# A nanobody against a Paenibacillus acyl carrier protein

This site posed a problem of mixed chemistry. Leucine, methionine and valine side chains on the target's helices lay among polar and acidic groups, next to a loop offering backbone hydrogen bonds. A binder had to cover the nonpolar surface without burying polar atoms that lacked partners.

The target was an acyl carrier protein from Paenibacillus: MEHSEAAVLIRGFIGKHLVVFDDDATFTDEDHIFQMGFVNSLFAMEMVGFVEREFGITVEGDDLDIANFSSVRNILRFVEQKRTVM

The starting binder was this nanobody: QVQLVESGGGLVQAGGSLRLSCTASGRTDSIDIMAWFRQAPGKERDRVSAIEWSDGSTWYHDSVKGRFTISRDNAKNTVYLQMNSLKPEDTAVYYCAAKAIDPDRPTKFSIYWGQGTQVTVSS

Modelled complex:
Amino acid sequence: MEHSEAAVLIRGFIGKHLVVFDDDATFTDEDHIFQMGFVNSLFAMEMVGFVEREFGITVEGDDLDIANFSSVRNILRFVEQKRTVM
Amino acid sequence: QVQLVESGGGLVQAGGSLRLSCTASGRTDSIDIMAWFRQAPGKERDRVSAIEWSDGSTWYHDSVKGRFTISRDNAKNTVYLQMNSLKPEDTAVYYCAAKAIDPDRPTKFSIYWGQGTQVTVSS
């Protein structure tokens, strides 16, 4: 899957889970979506499920770190790392 | 680590009420949020409601706002979901979930799920 396609899917999933009610709420790929209050702690649980289903990866116990899921950029990096057999 | 046990599911007529319970045991002092999810036949599991453990802030899916109320009993490590004005479309397996934070490494977390409890709403 191309990196741009993965980013679109991730941005879309975050957008469906925003807890702010401002229709004009926007975020960049670098924004820390938890610290900015755009999503709540429940979202971490949903994001783990999403990346496993959408990208065919397994999220292991050591991977359960907010740093891996804190922004579109960090989620992309995490997904690419898990998909690379090195 | 953390075990979750749900109860309170069953069969109820439309317009009726049910109260679900979820009791957490084990290392419960690190829980930061507890939530209810549901999965209807042929659908993906979806969020229903959540309660943050630290300040009691609540969240509800739009489809249940005004009908469902999440609450907690801190002394019993238990969350409740009061479901009023039930509709056939509320029929699903309801799952309790908890997110726990490692107190020594606060960016680390764990996710725990209950076994689920069936709620069936008939006309």
């Amino acid at each position: 899957m191309e990196h741009s396609e993965a980013a679109v899917l991730i941005r879309g999933f975050i957008g469906k889970h925003l807890v702010v009610f401002d229709d004009d709420a926007t975020f960049t790929d670098e924004d820390h979506i938890f610290q900015m209050g755009f999503v709540n702690s429940l979202f971490a649980m949903e994001m783990v499920g999403f990346v496993e289903r959408e990208f065919g990866i397994t999220v292991e116990g050591d991977d359960l770190d907010i740093a891996n899921f804190s922004s579109v950029r960090n989620i992309l990096r995490f997904v690419e790392q898990k998909r690379t057999v090195m | 680590q953390v075990q979750l046990v749900e109860s309170g599911g069953g069969l109820v007529q439309a317009g009726g009420s049910l109260r679900l319970s979820c009791t957490a045991s084990g290392r419960t002092d690190s829980i930061d949020i507890m939530a209810w999810f549901r999965q209807a036949p042929g659908k993906e599991r979806d969020r229903v409601s959540a309660i943050e453990w630290s300040d009691g802030s609540t969240w509800y899916h739009d489809s249940v706002k005004g009908r469902f109320t999440i609450s907690r009993d801190n002394a019993k490590n238990t969350v409740y979901l009061q479901m009023n004005s039930l509709k056939p479309e509320d029929t699903a397996v309801y799952y309790c979930a908890a997110k726990a934070i490692d107190p020594d490494r606060p960016t680390k977390f764990s996710i725990y799920w209950g076994q689920g409890t069936q709620v069936t709403v008939s006309s």

All structures were computed, and every shift in binding reflects how a structure prediction model rated the interface, with nothing measured. Numbering runs sequentially along each chain and follows no antibody scheme.

In the starting model, the binder's D32, I33, W59 and K99 surrounded the target's helical stretch from S41 to M45. CDR3 residues T107 to F109 ran along the target's L64 to I66, while framework R47 formed a salt bridge with target E46. Each round changed the nanobody and compared it with the reference, the best design up to that point.

## The helical face from S41 to M45

Round 1 made W59V in CDR2, and the variant was predicted to bind more tightly. Valine kept the contact that tryptophan had made with target L42. The binder's A50 now reached L42 too, and its I33 reached target M45, while framework D46 no longer sat near the like charge of target E46. Framework contacts with target L42 and H17 were lost. The smaller side chain may have let the nanobody settle more comfortably. W59V entered the reference.

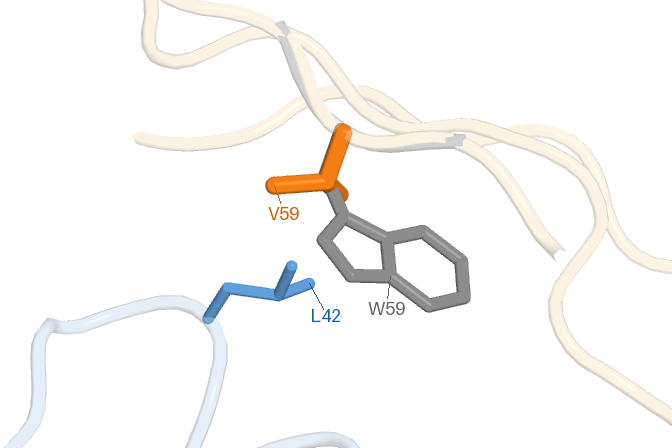
W59V beside target L42, with the old binder laid onto the new pose, the old side chain in gray, the new one in orange and target residues in blue. Only one of the repeated predictions is pictured each time, with dashes for its possible hydrogen bonds; the text goes by what most predictions agree on, which may be fewer bonds.

With K99H in CDR3, round 2 left predicted affinity about the same. Lysine had hydrogen-bonded to target S41 and lain against A44 and M45. Histidine touched S41 and M45 without that bond, suggesting that the bond was dispensable. The reference kept lysine.

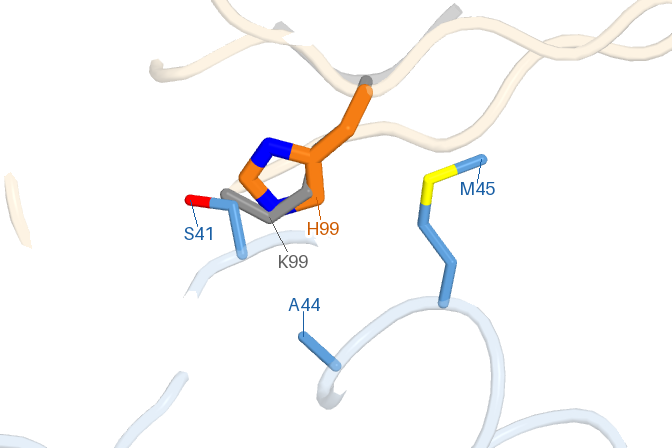
K99H with target S41, A44 and M45.

Round 3 combined I33T + K99T, and predicted affinity decreased sharply. Both threonines hydrogen-bonded to target S41, but CDR1 position 33 lost target M45 and position 99 lost A44. Polar contacts may have been poor compensation for reduced nonpolar cover, although neither change was tested alone. Both were dropped.

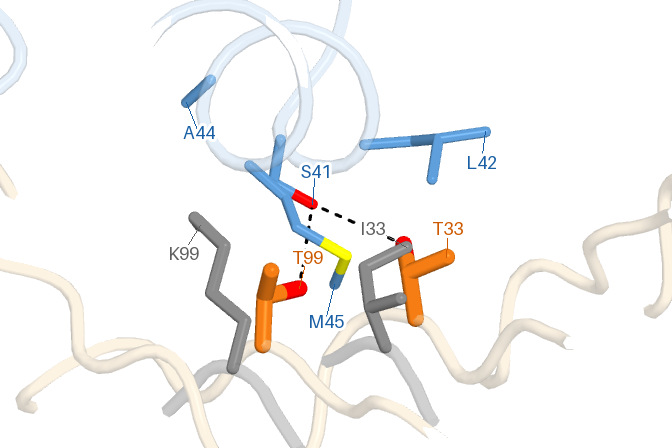
I33T + K99T with target S41, L42, A44 and M45.

E52F in CDR2, the change in round 4, was predicted to bind far more weakly. The glutamate had only grazed target N40 and S41. The model could not place the variant reliably, so no contacts explained the loss, and the change was set aside.

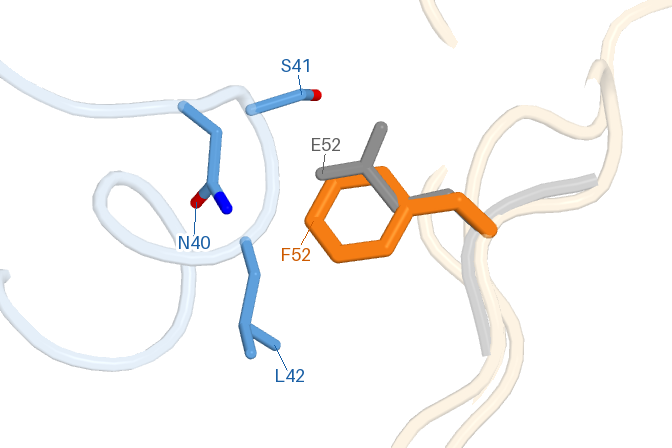
E52F near target N40, S41 and L42, with the variant laid onto the earlier pose.

In round 5, D32L in CDR1 brought a large decrease in predicted affinity. Aspartate had hydrogen-bonded to target S41, which a leucine side chain cannot do. Losing that partner was a plausible cause, but the variant's pose was too uncertain to confirm it. D32 stayed.

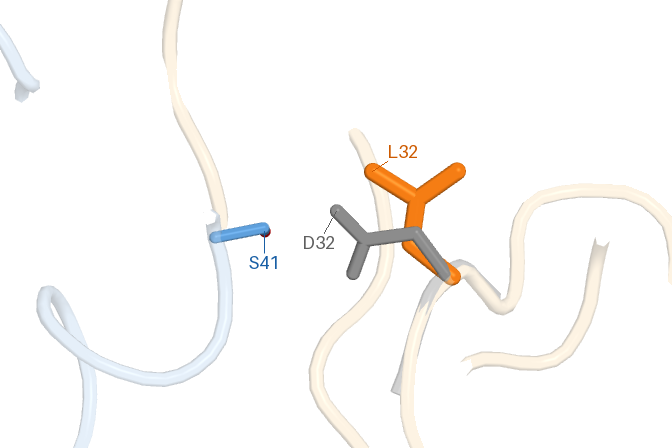
D32L at target S41, with the variant laid onto the earlier pose.

## The L64 loop and the CDR1 edge

Round 6 tried F109R in CDR3, which was predicted to bind much more weakly. Phenylalanine had nestled among target A44, V48, L64, D65, I66 and F69, with a backbone hydrogen bond to L64. The arginine variant had no dependable pose, probably because a charged group suited this largely nonpolar pocket poorly. It was discarded.

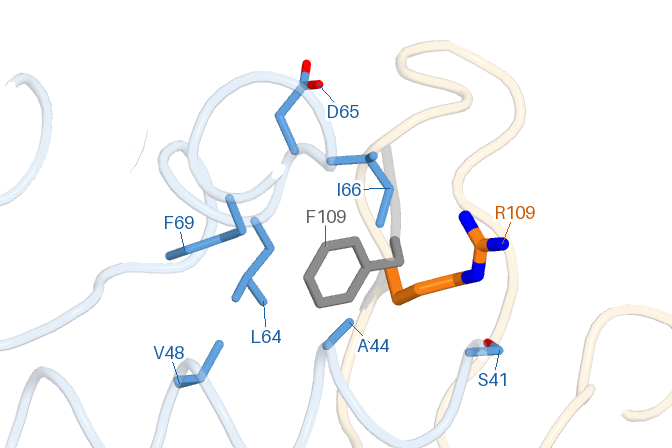
F109R among target A44, V48, L64, I66 and F69, with the variant laid onto the earlier pose.

Predicted affinity decreased with I33Y in round 7. Tyrosine still touched target S41 and L42 but missed M45, and the binder's D32 and K99 both lost their hydrogen bonds to S41. The larger ring seemed to disturb its neighbours, and isoleucine was retained.

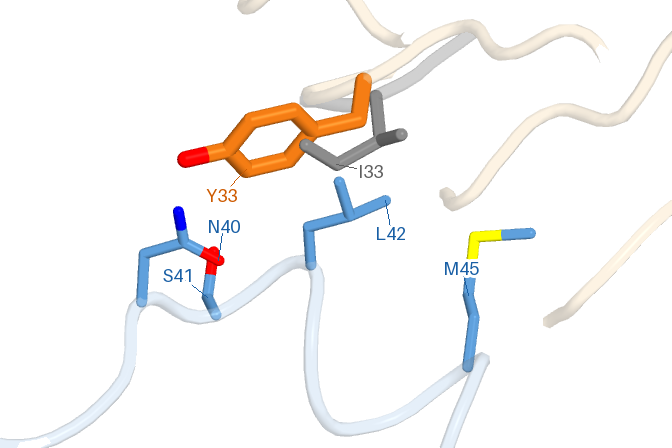
I33Y with target N40, S41, L42 and M45.

Round 8 paired I33M + E52S, and the model predicted far weaker binding. The changes replaced a branched side chain lying on target S41, L42 and M45 with a flexible one, and shortened a marginal contact near N40. No trustworthy pose emerged, and the loss could not be assigned to either. Neither was kept.

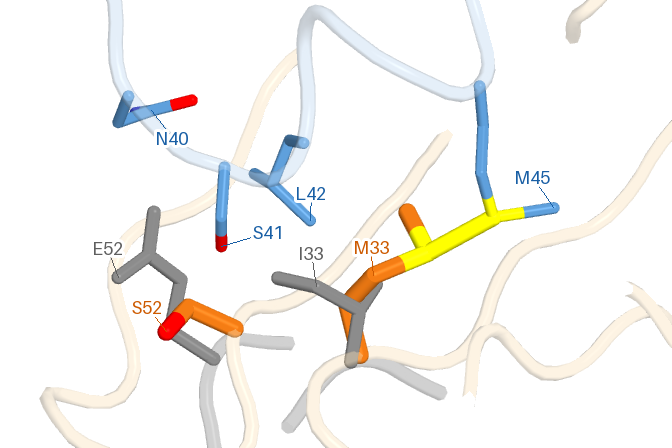
I33M + E52S near target N40, S41, L42 and M45.

Round 9 introduced S110Y in CDR3, and predicted affinity increased. Like serine, tyrosine only brushed target L64, so direct contact did not explain the gain. The nearby binder residue K108 moved its hydrogen bond from the backbone of target D62 to that of L64 and stopped touching D65, hinting at a change in how CDR3 sat. S110Y was carried forward.

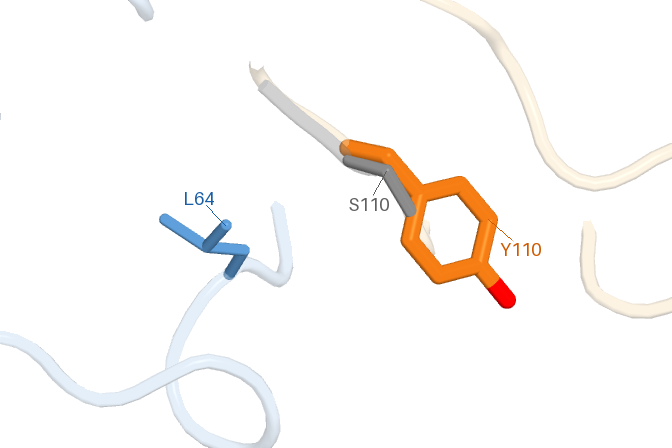
S110Y beside target L64.

## The surface around M45 and its neighbouring pocket

E52F + K99L, tested in round 10, was predicted to bind more tightly. Where glutamate had held no steady contact, phenylalanine lay against target N40 and L42. Leucine gave up lysine's hydrogen bond to target S41 and its contact with A44, resting instead on S41 and M45. The binder's A97 gained contact with M45 as its I33 lost it.

Exchanging two charges for nonpolar groups plausibly suited this face. Yet E52F had fared badly in round 4, without K99L or S110Y, so its effect appeared to depend on context. K99L was never tested alone, and the credit belonged to the pair, which joined the reference.

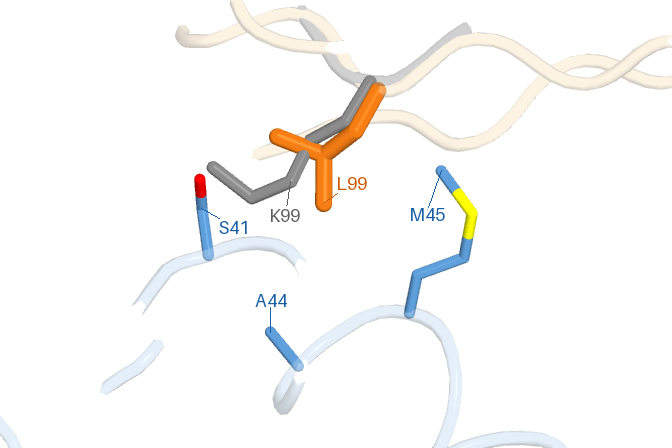
K99L with target S41, A44 and M45.

Round 11 made A35V in CDR1, with little difference in predicted affinity. Alanine had scarcely reached target M45, whereas valine touched both L42 and M45. However, the binder's I33 lost target S41, its F52 lost L42 and its F109 lost A44. Gains and losses apparently cancelled, and alanine remained.

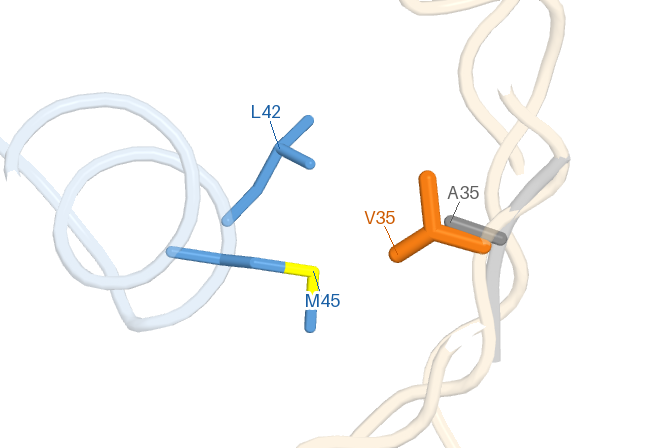
A35V with target L42 and M45.

For F109W in round 12, the prediction was much weaker binding. Tryptophan preserved the backbone bond to target L64 and reached F34, but lost V48 and D65. The binder's I111 also came off target V48, and its A97 off M45. The bigger ring probably fitted the pocket only by displacing neighbouring contacts, and it was not adopted.

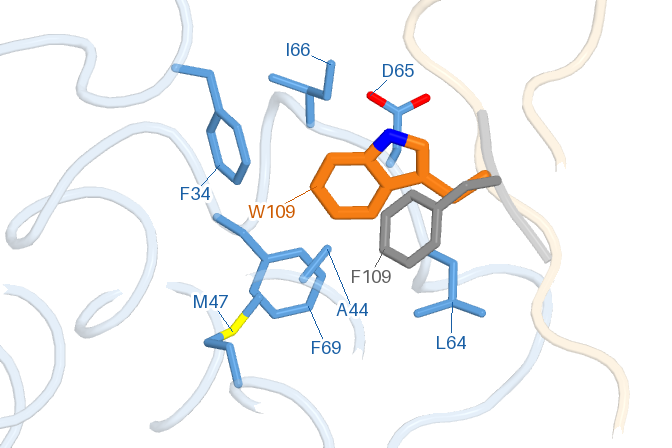
F109W among target F34, A44, L64, I66 and F69.

Round 13 tested I33W, and predicted affinity fell steeply. Tryptophan kept isoleucine's contacts with target S41 and L42, reached M45, and added hydrogen bonding to S41, including its backbone. Meanwhile the binder's L99 lost target M45, and its R47 packed less closely with E46. As with tyrosine, a bulky ring seemed to cost more nearby than it gained locally. I33 stayed.

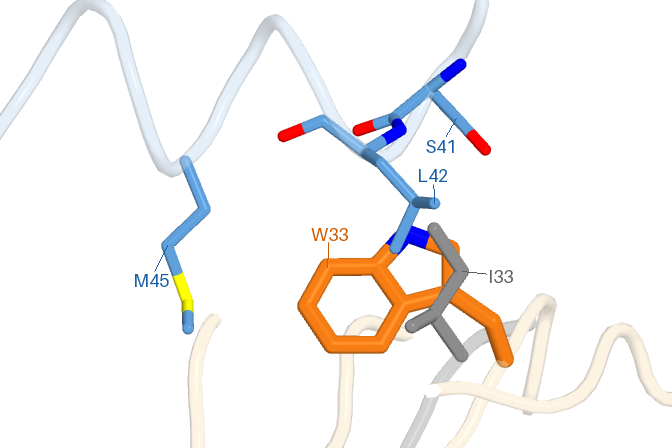
I33W with target S41, L42 and M45.

A98D in CDR3, in round 14, was predicted to bind far more weakly. Both alanine and aspartate lay at the fringe of target M45. Elsewhere, the binder's F52 lost target L42, its A97 lost M45 and its K108 lost the bond to L64. A charge at the base of CDR3 may have unsettled the loop, and the change was rejected.

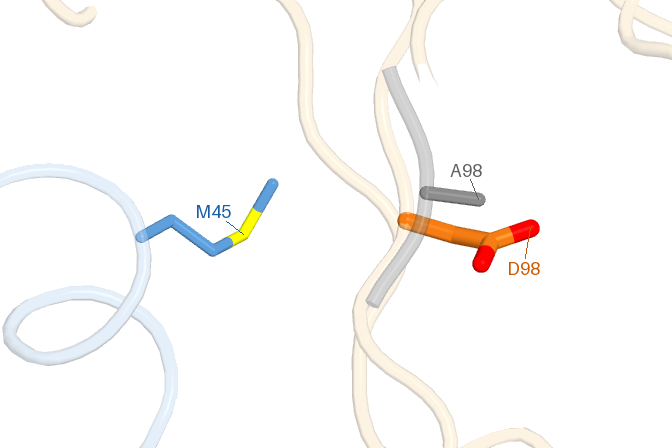
A98D near target M45.

## CDR3 across M45, V48 and L64

Round 15 made F109Y, and predicted affinity decreased greatly. The only addition was a hydroxyl, yet the model could no longer settle on a pose. Together with arginine and tryptophan, this suggested that the pocket by target V48, I66 and F69 tolerated neither added polarity nor added size. Phenylalanine was kept.

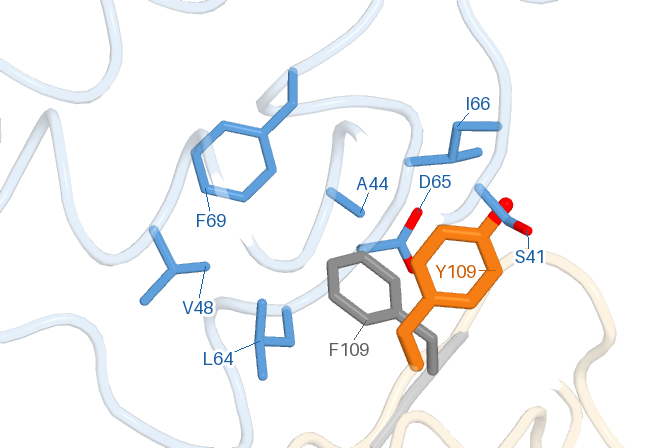
F109Y among target A44, V48, L64, I66 and F69.

Y110L in round 16 was predicted to bind more weakly. Leucine, like tyrosine, hardly met target L64, but the binder's K108 lost its hydrogen bond to that residue's backbone. Serine had not supported this bond either, so tyrosine may have helped indirectly by positioning CDR3. Y110 remained.

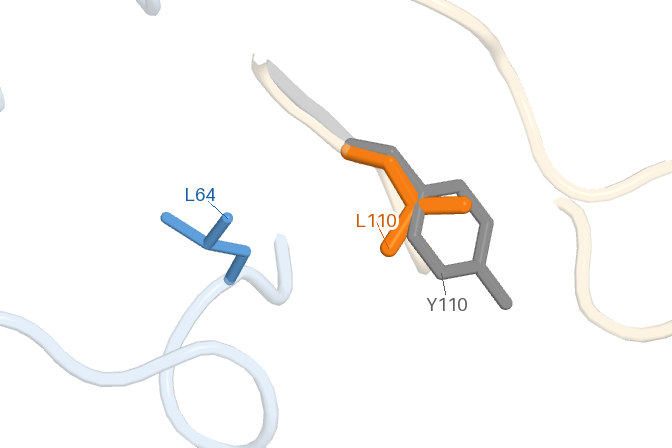
Y110L beside target L64.

In round 17, I111N in CDR3 caused a large drop in predicted affinity. Isoleucine had spanned target M45, V48 and L64, all nonpolar side chains. An amide would probably have found no good partner there, though the variant lacked a reliable pose. It was not taken forward.

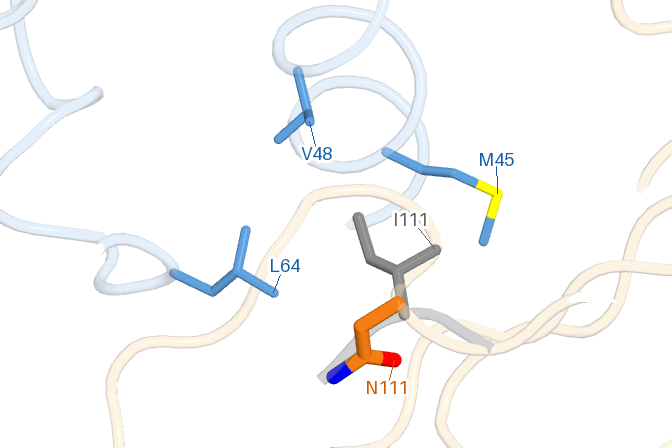
I111N near target M45, V48 and L64, with the variant laid onto the earlier pose.

Round 18 tried L99S, which was predicted to bind much more weakly. Serine still touched target M45 but no longer S41, and the binder's A97, F109 and I111 lost target M45, V48 and L64, respectively. Since lysine, histidine and leucine had all been accommodated, serine was probably too small to support the surrounding packing. Leucine was retained.

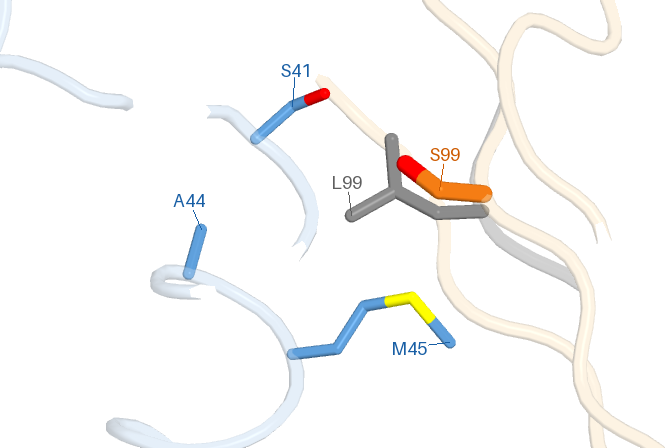
L99S with target S41, A44 and M45.

## What the target wants

The best design came from round 10 and carried E52F + W59V + K99L + S110Y. It had a confidently modelled interface and was predicted to bind far more tightly than the start.

Its sequence was: QVQLVESGGGLVQAGGSLRLSCTASGRTDSIDIMAWFRQAPGKERDRVSAIFWSDGSTVYHDSVKGRFTISRDNAKNTVYLQMNSLKPEDTAVYYCAALAIDPDRPTKFYIYWGQGTQVTVSS

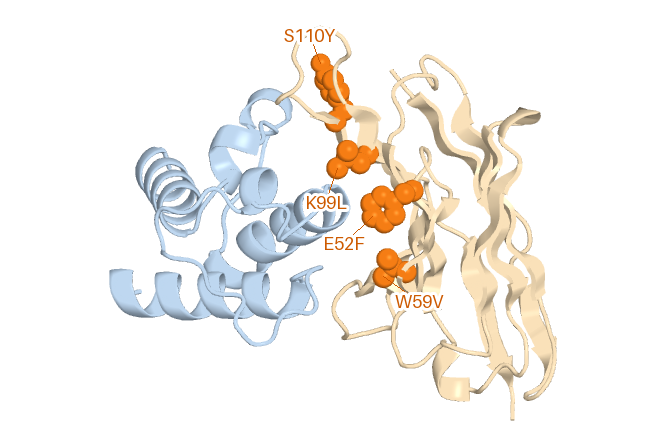
The whole final complex, with the target in pale blue, the binder in pale orange and the side chains that differ from the start as orange spheres.

The predictions favored close nonpolar cover of the target's helical face. Target L42 was met by the binder's I33, A50, F52 and V59, and target M45 by its F37, A97, L99 and I111. Valine was preferred to tryptophan at 59, position 99 seemed to need more bulk than serine, and F52 was favored only in the design that also carried L99 and Y110. The pocket by target V48, I66 and F69 favored phenylalanine at 109 over every replacement tried.

Polar contacts framed this core. The binder's D32 bonded to target S41, and its T107 to F109 segment bonded along the target's G61 to I66 stretch, perhaps helped by tyrosine at 110. Salt bridges from binder R47 to target E46 and binder E44 to target R53 were modelled but never tested.

The predictions argued against large aromatics at binder position 33, leucine at 32, a negative charge at 98, a polar side chain at 111, and extra size or polarity at 109. They favored side chains that left their neighbours' packing intact over those that merely added contacts of their own.